# Editing an antibody Fv against ribonuclease VapC

The target was the bacterial ribonuclease VapC: MNYLLDTNICIHYFKGQFALKEKVEKAGFENFAISEITLAELIYGAEKSQKVEKNLQVVEEFADKIKILPILPCLKIYGKEKARLKSIGKTVGDLDLFIGSTAIANNMIMVTRNIREFERMGGITVENWID

The starting Fv, numbered sequentially along each chain, was: VH: QVQLVQSGAEVKKPGASVKVSCKGSGYLFFLYAMHWVRQAPGQRLEWIGEIRPINNVTKYNQKFKGRVTLTVDISASTAYMELSSLRSEDTAVYYCARLGASRALAIWGQGTLVTVSS VL: DVVMTQSPLSLPVTPGEPASISCRSSQSVLDSDGNNYLNWYLQKPGQSPQLLIYGASNRASGVPDRFSGSGSGTDFTLKISRVEAEDVGVYYCMQALHYPYTFGQGTKVEIK

Predicted complex (target, then binder):
């Protein structure tokens, strides 16, 4: 299990964009995970949408295929990185910080379009599968 | 491991009610819609309805609307189907099932036989 | 309600023979998202149904590759390339696009 997907990558995947379905299928779903934070954001996106039940079904189908990682193992990393980043004036939003900390805690590659944000975190490996 | 475990067999008289439970384990119970399906002896499978635990949204087969109530207890990871005003035609095995891809019923409970006889 | 019609309703086979089951829906089960909401189940004697095929053509986890599904819209086929003794039971198609979800009559596959 090699790759952690951020929320925006999941949304692009659902929309069939940037050949993400082909890339994920080629690498095998067993090699991908999302954070519980990403799942929460996907649920929020469905709940605020015009087609709540249809979009909740999309989220549930995705959650059935992909591993969902708990946040508890990343809390120490989150706290240390947040304090460090604040001390040098390079803040990262809390949700991204939790997601990035999950990637670090599990020795996974963070797959995101937002390279600049996640690169601020120490010990992270980041890949952009879109651009 | 994902499992759905149902309550045991029931014998009821016409006019009574029955409440079948379905406990889910090994997955995020609150997220996945729970479906109920029945099969009378020698008959095809028949969809009863669905409930999504996170928001309690239900849909019912109109054949059963007015007699069936679907509920959930998220803290117990348990779904319930209650069928009232029982008739002999309601004698069937009642299944709970969880959705998967393409709205397929990917995970099934073991079934609960409900017998309605005088 | 969408009527699902299976053919044949009874299918005696010799082990090692191929088998084919047809399923027709009274309305299209192809959604605007490009997916066919047509699923196949096997109910072995005395057991709960088990999912074989979802989305017309995708094998469920753990289902042997001798099972395949095809079709789109209103006409669907389940094929077993080489029937084994463990494949006996009743096969059901189900549509999940239109409420209420509906099943075919079932096709009983048995060893002759």
């Amino acid at each position: 299990m090699n790759y952690l997907l951020d929320t925006n990558i999941c949304i692009h995947y659902f929309k069939g964009q940037f050949a993400l379905k082909e890339k994920v299928e080629k690498a095998g779903f067993e090699n991908f995970a999302i954070s519980e934070i990403t799942l929460a954001e996907l649920i929020y996106g469905a709940e605020k949408s015009q087609k709540v039940e249809k979009n909740l079904q999309v989220v549930e189908e995705f959650a059935d295929k992909i591993k969902i990682l708990p946040i508890l193992p990343c809390l120490k990393i989150y706290g240390k990185e947040k304090a460090r980043l604040k001390s040098i004036g390079k803040t990262v939003g809390d949700l991204d910080l939790f997601i990035g900390s999950t990637a670090i805690a599990n020795n996974m590659i963070m797959v995101t379009r937002n390279i600049r944000e996640f690169e601020r975190m120490g010990g992270i490996t980041v890949e952009n599968w879109i651009d | 491991q994902v499992q759905l475990v149902q309550s045991g067999a029931e014998v009821k008289k016409p006019g009574a009610s029955v409440k079948v439970s379905c406990k889910g384990s090994g997955y995020l119970f609150f997220l996945y819609a729970m479906h109920w399906v029945r099969q009378a002896p020698g008959q095809r499978l028949e969809w009863i309805g669905e409930i999504r635990p996170i928001n309690n949204v239900t849909k019912y087969n109109q054949k059963f609307k007015g007699r069936v109530t679907l509920t959930v207890d998220i803290s117990a990871s348990t779904a319930y189907m209650e069928l009232s005003s029982l008739r002999s035609e309601d004698t069937a095995v009642y299944y709970c099932a969880r959705l998967g891809a393409s709205r397929a019923l990917a995970i099934w409970g073991q079934g609960t036989l409900v017998t309605v006889s005088s | 309600d969408v009527v699902m019609t299976q053919s044949p309703l009874s299918l005696p086979v010799t082990p090692g023979e191929p088998a084919s089951i047809s399923c027709r829906s009274s309305q299209s089960v192809l959604d605007s998202d490009g997916n066919n909401y047509l699923n196949w189940y096997l109910q072995k004697p005395g057991q709960s149904p088990q999912l074989l095929i979802y989305g017309a053509s995708n094998r469920a986890s753990g289902v042997p590759d001798r099972f395949s599904g095809s079709g789109s819209g209103t006409d669907f086929t389940l094929k077993i390339s080489r029937v084994e003794a463990e494949d006996v039971g009743v096969y059901y198609c189900m549509q999940a696009l239109h409420y209420p979800y509906t099943f075919g009559q079932g096709t009983k596959v048995e060893i002759k």

All structures and binding outcomes here were predicted, and none was confirmed by experiment.

## Heavy-chain L31Y, Y32M, A33F and R52T

The candidate carrying L31Y, Y32M, A33F and R52T was set against the starting design, the first incumbent, and its predicted binding was inferior. It reshaped CDR-H1 and removed a positive charge from CDR-H2, but neither design could be placed reliably on the target, so contacts offered no explanation.

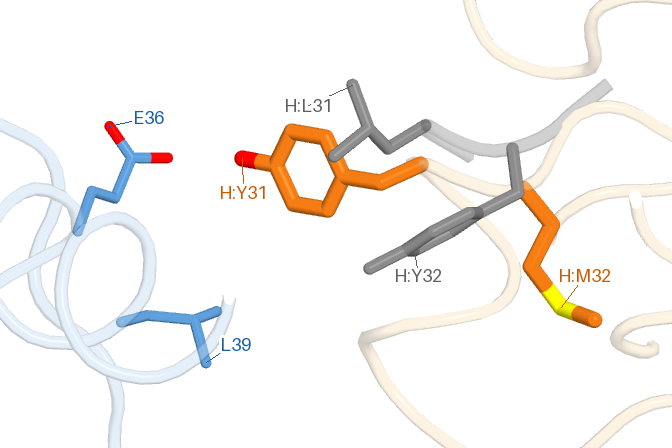
Heavy-chain L31Y and Y32M near target Glu36 and Leu39, with the old binder laid onto the new pose (old side chains gray, new ones orange, target residues blue). Dashes in these pictures mark polar contacts in a single prediction; a bond that most other predictions lack is treated as absent in the text.

## Heavy-chain R52F

In the prediction, R52F alone seemed to hurt binding and was discarded. Losing the CDR-H2 arginine's charge may have mattered, although the binding geometry remained uncertain.

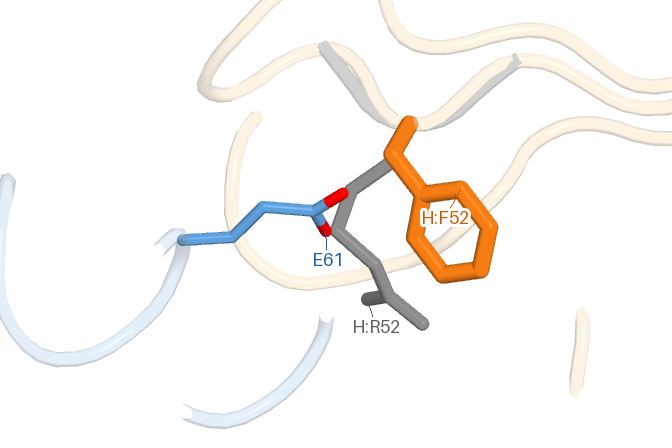
Heavy-chain R52F and target Glu61, with the old binder laid onto the new pose.

## Heavy-chain L31D

There was reason to expect that L31D made binding weaker. It put a carboxylate in place of a hydrophobic CDR-H1 side chain, but no dependable structure showed why that was unfavorable. Leucine stayed.

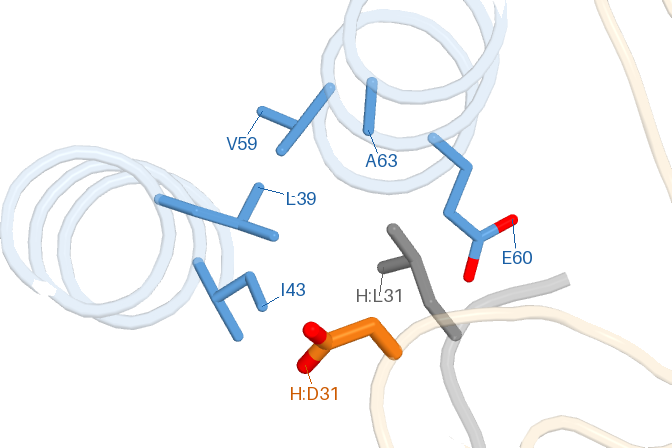
Heavy-chain L31D with target Leu39, Ile43, Val59, Glu60 and Ala63.

## Heavy-chain S102Y

The S102Y candidate was predicted to perform about on par with the incumbent. A large aromatic residue at this CDR-H3 position left the Fv's placement unresolved, and serine was retained.

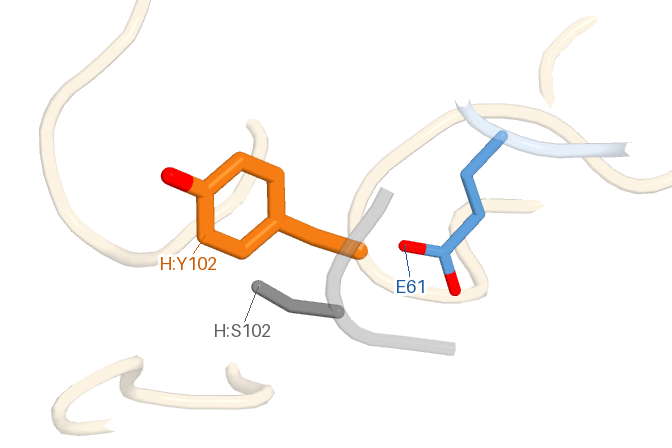
Heavy-chain S102Y with target Glu61.

## Heavy-chain N55R

Set against the incumbent, the N55R candidate showed superior predicted binding. The complex now had a well-defined arrangement, in which the CDR-H2 arginine formed salt bridges with target Glu47 and Glu53 and lay against target Val52 and Leu56. Arginine probably suited this helical surface because its charged tip could reach the acids while its long stem covered hydrophobic side chains. This candidate became the incumbent.

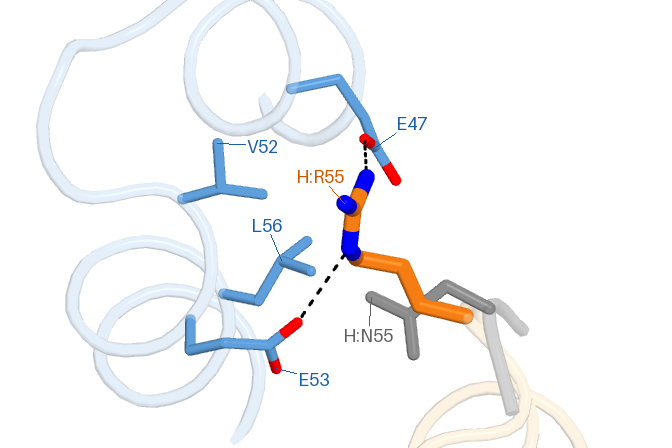
Heavy-chain N55R with target Glu47, Val52, Glu53 and Leu56.

## Heavy-chain Y32N

Y32N seemed to hurt predicted binding badly and was rejected. Heavy-chain Tyr32, in CDR-H1, had rested against target Glu60 and Asp64 and hydrogen-bonded to the backbone of target Ala63. With asparagine, no reliable complex emerged, suggesting that a small polar group could not replace the ring's broad surface.

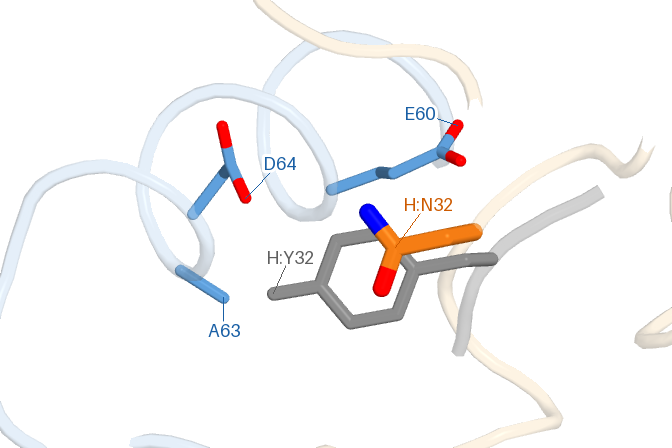
Heavy-chain Y32N with target Glu60, Ala63 and Asp64.

## Heavy-chain R55D

R55D was expected to make binding much weaker. It exchanged the arginine that bridged target Glu47 and Glu53 for a short acid, and the Fv's position became uncertain again. Charge repulsion and lost packing against target Val52 and Leu56 were plausible causes. Arginine was kept.

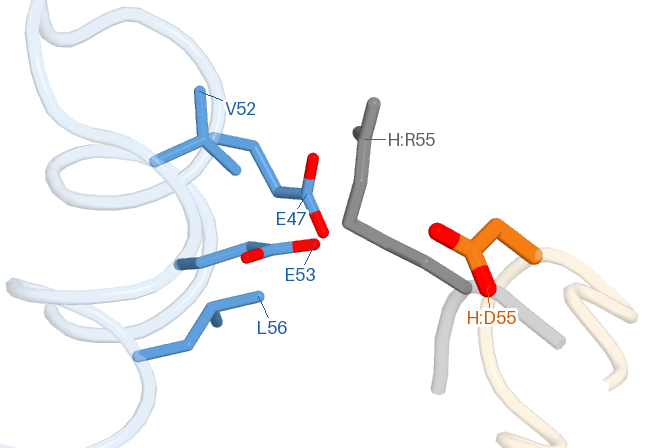
Heavy-chain R55D with target Glu47, Val52, Glu53 and Leu56.

## Heavy-chain L28D

The L28D candidate performed far worse than the incumbent in the prediction and was set aside. Heavy-chain Leu28, in CDR-H1, had leaned on Ile68 in a target strand. Aspartate was presumably a poor partner for that nonpolar side chain, although the candidate's geometry was too uncertain to confirm this.

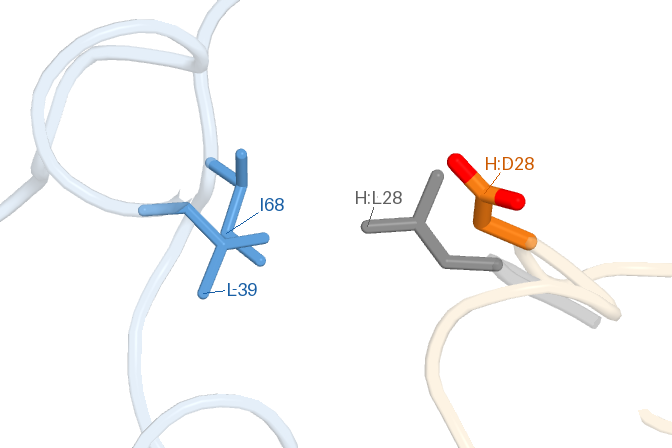
Heavy-chain L28D with target Leu39 and Ile68.

## Heavy-chain F30Y, Y32W, R52Y and V57I

When the candidate combining F30Y, Y32W, R52Y and V57I was compared with the incumbent, its computed binding was far inferior. Heavy-chain Phe30 had packed against target Ile43, and heavy-chain Tyr32 against target Glu60 and Asp64. Heavy-chain Arg52 had contacted target Gln57 and formed a salt bridge with Glu60, while heavy-chain Val57 only grazed target Glu53. The candidate gave no trustworthy structure, and no single edit could be blamed. All four were dropped.

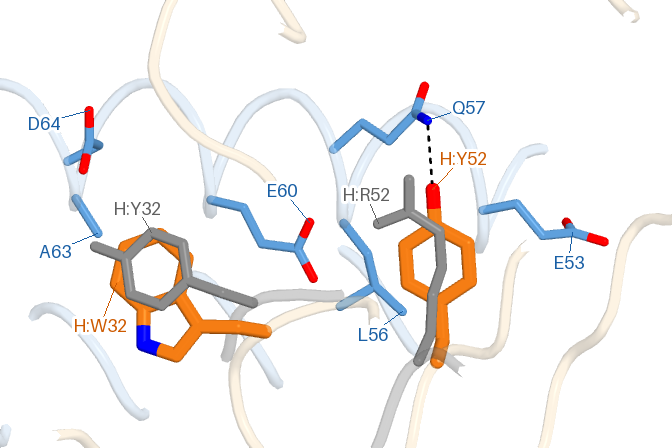
Heavy-chain Y32W and R52Y with target Glu53, Leu56, Gln57, Glu60, Ala63 and Asp64.

## Heavy-chain Y32F

Y32F appeared to help predicted binding greatly. Removing the hydroxyl cost the hydrogen bond to the backbone of target Ala63, but the ring now packed against that residue as well as target Glu60 and Asp64. Together with Y32N, this suggested that the site valued a snug ring over a polar group, whose hydrogen bond may not have repaid the cost of shedding water. Y32F joined N55R in the incumbent.

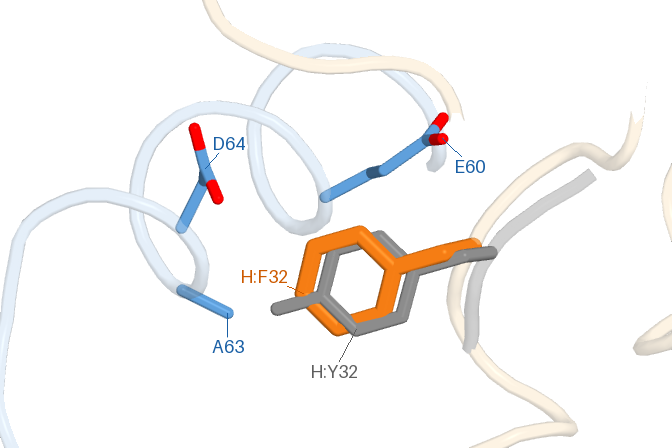
Heavy-chain Y32F with target Glu60, Ala63 and Asp64.

## Heavy-chain F30L, L31V, R55P and V57T

There was reason to expect that F30L, L31V, R55P and V57T together made binding far weaker. Heavy-chain Phe30 and Leu31 had covered target Ile43 and Leu39, respectively, and heavy-chain Val57 had brushed target Glu53. No clear binding mode survived. Proline could not reproduce the salt bridges of heavy-chain Arg55, a likely contributor that could not be separated from the other edits. The incumbent stood.

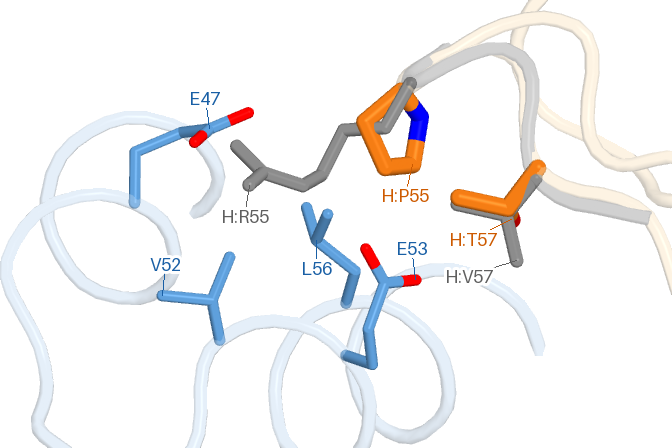
Heavy-chain R55P and V57T with target Glu47, Val52, Glu53 and Leu56, the candidate laid onto the earlier design's pose.

## Heavy-chain L28W, A33V, R52K and L99R

The candidate with L28W, A33V, R52K and L99R was predicted to perform better than the incumbent, and replaced it. Heavy-chain Trp28 packed against target Glu36 and Ile68, whereas leucine had only skimmed Leu39 and Ile68. Heavy-chain Val33 kept alanine's backbone hydrogen bond to target Glu60. Heavy-chain Lys52 paired with target Glu53, giving up arginine's contacts with Gln57 and Glu60. In CDR-H3, heavy-chain Arg99 formed a salt bridge with target Glu60, which leucine had scarcely reached.

Elsewhere, heavy-chain Leu31 gained contact with target Glu60, and heavy-chain Arg103 hydrogen-bonded to target Gln57 while approaching the like-charged Lys54. Heavy-chain Ala101 lost a backbone hydrogen bond to target Asp64. Fuller packing and charge pairing may have outweighed these costs, but the credit belonged to the edits as a group.

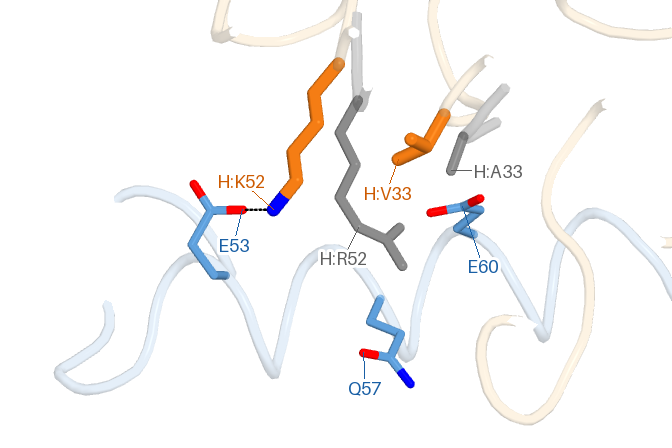
Heavy-chain R52K and A33V with target Glu53, Gln57 and Glu60.

## Heavy-chain R98N

Set against the new incumbent, the R98N candidate had far inferior predicted binding and was discarded. Heavy-chain Arg98, in CDR-H3, had formed a salt bridge with target Asp64, whereas the shorter, neutral asparagine held no lasting contact. Heavy-chain Arg103 also left target Lys54 and Gln57, and light-chain Asp31 lost its salt bridge to target Lys54. Although heavy-chain Trp28 gained contact with target Leu39, the losses suggested that heavy-chain Arg98 helped hold the wider interface in place.

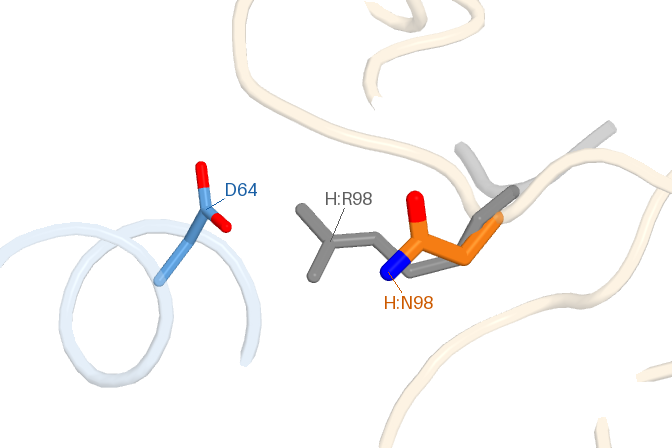
Heavy-chain R98N with target Asp64.

## Heavy-chain K52R

K52R seemed roughly neutral for predicted binding. Arginine kept lysine's salt bridge to target Glu53, added one to Glu60, and packed against Glu53 and Leu56. Heavy-chain Trp28 and Leu31 gained contacts with target Leu39 and Val59, respectively. However, heavy-chain Val33 lost its backbone hydrogen bond to target Glu60, and heavy-chain Ile54 parted from target Leu56. Gains and losses apparently cancelled, and lysine stayed.

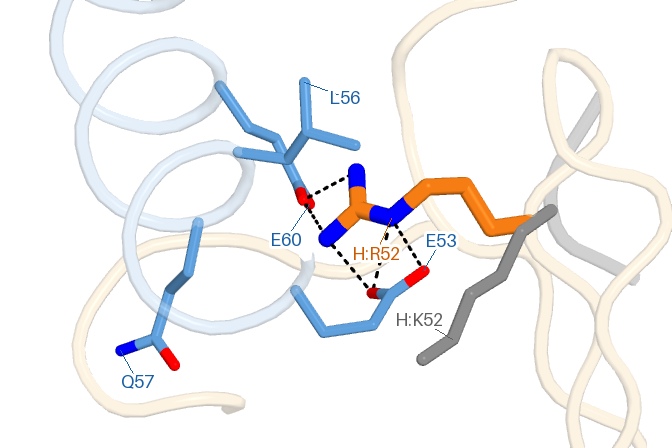
Heavy-chain K52R with target Glu53, Leu56, Gln57 and Glu60.

## The final design: heavy-chain L28W, Y32F, A33V, R52K, N55R and L99R

The best design overall had a confidently modelled interface and far better predicted binding than the start: VH: QVQLVQSGAEVKKPGASVKVSCKGSGYWFFLFVMHWVRQAPGQRLEWIGEIKPIRNVTKYNQKFKGRVTLTVDISASTAYMELSSLRSEDTAVYYCARRGASRALAIWGQGTLVTVSS VL: DVVMTQSPLSLPVTPGEPASISCRSSQSVLDSDGNNYLNWYLQKPGQSPQLLIYGASNRASGVPDRFSGSGSGTDFTLKISRVEAEDVGVYYCMQALHYPYTFGQGTKVEIK

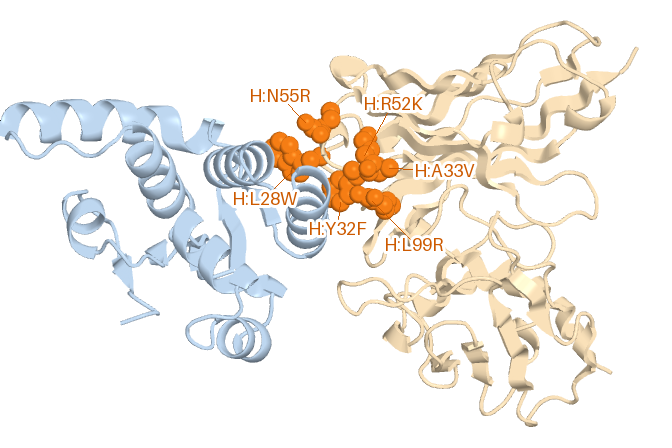
The whole final complex, with the target pale blue, the binder pale orange and side chains that differ from the start as orange spheres.

The predictions favored long, positively charged side chains facing the target's acidic helical surface. The clearest cases were heavy-chain Arg55, against target Glu47 and Glu53, and heavy-chain Arg98, against target Asp64. Heavy-chain position 52 accepted lysine or arginine. Heavy-chain Arg99 paired with target Glu60, and light-chain Asp31 and Asp33 with target Lys54, though none of these was tested alone.

The predictions also favored hydrophobic side chains in CDR-H1, above all heavy-chain Phe32 against target Glu60, Ala63 and Asp64. Heavy-chain Trp28, Phe30 and Leu31 supplied further packing, as did Ile54 in CDR-H2. They argued against aspartate at heavy-chain positions 28, 31 and 55, asparagine at 32 and 98, and phenylalanine in place of the positive charge at 52.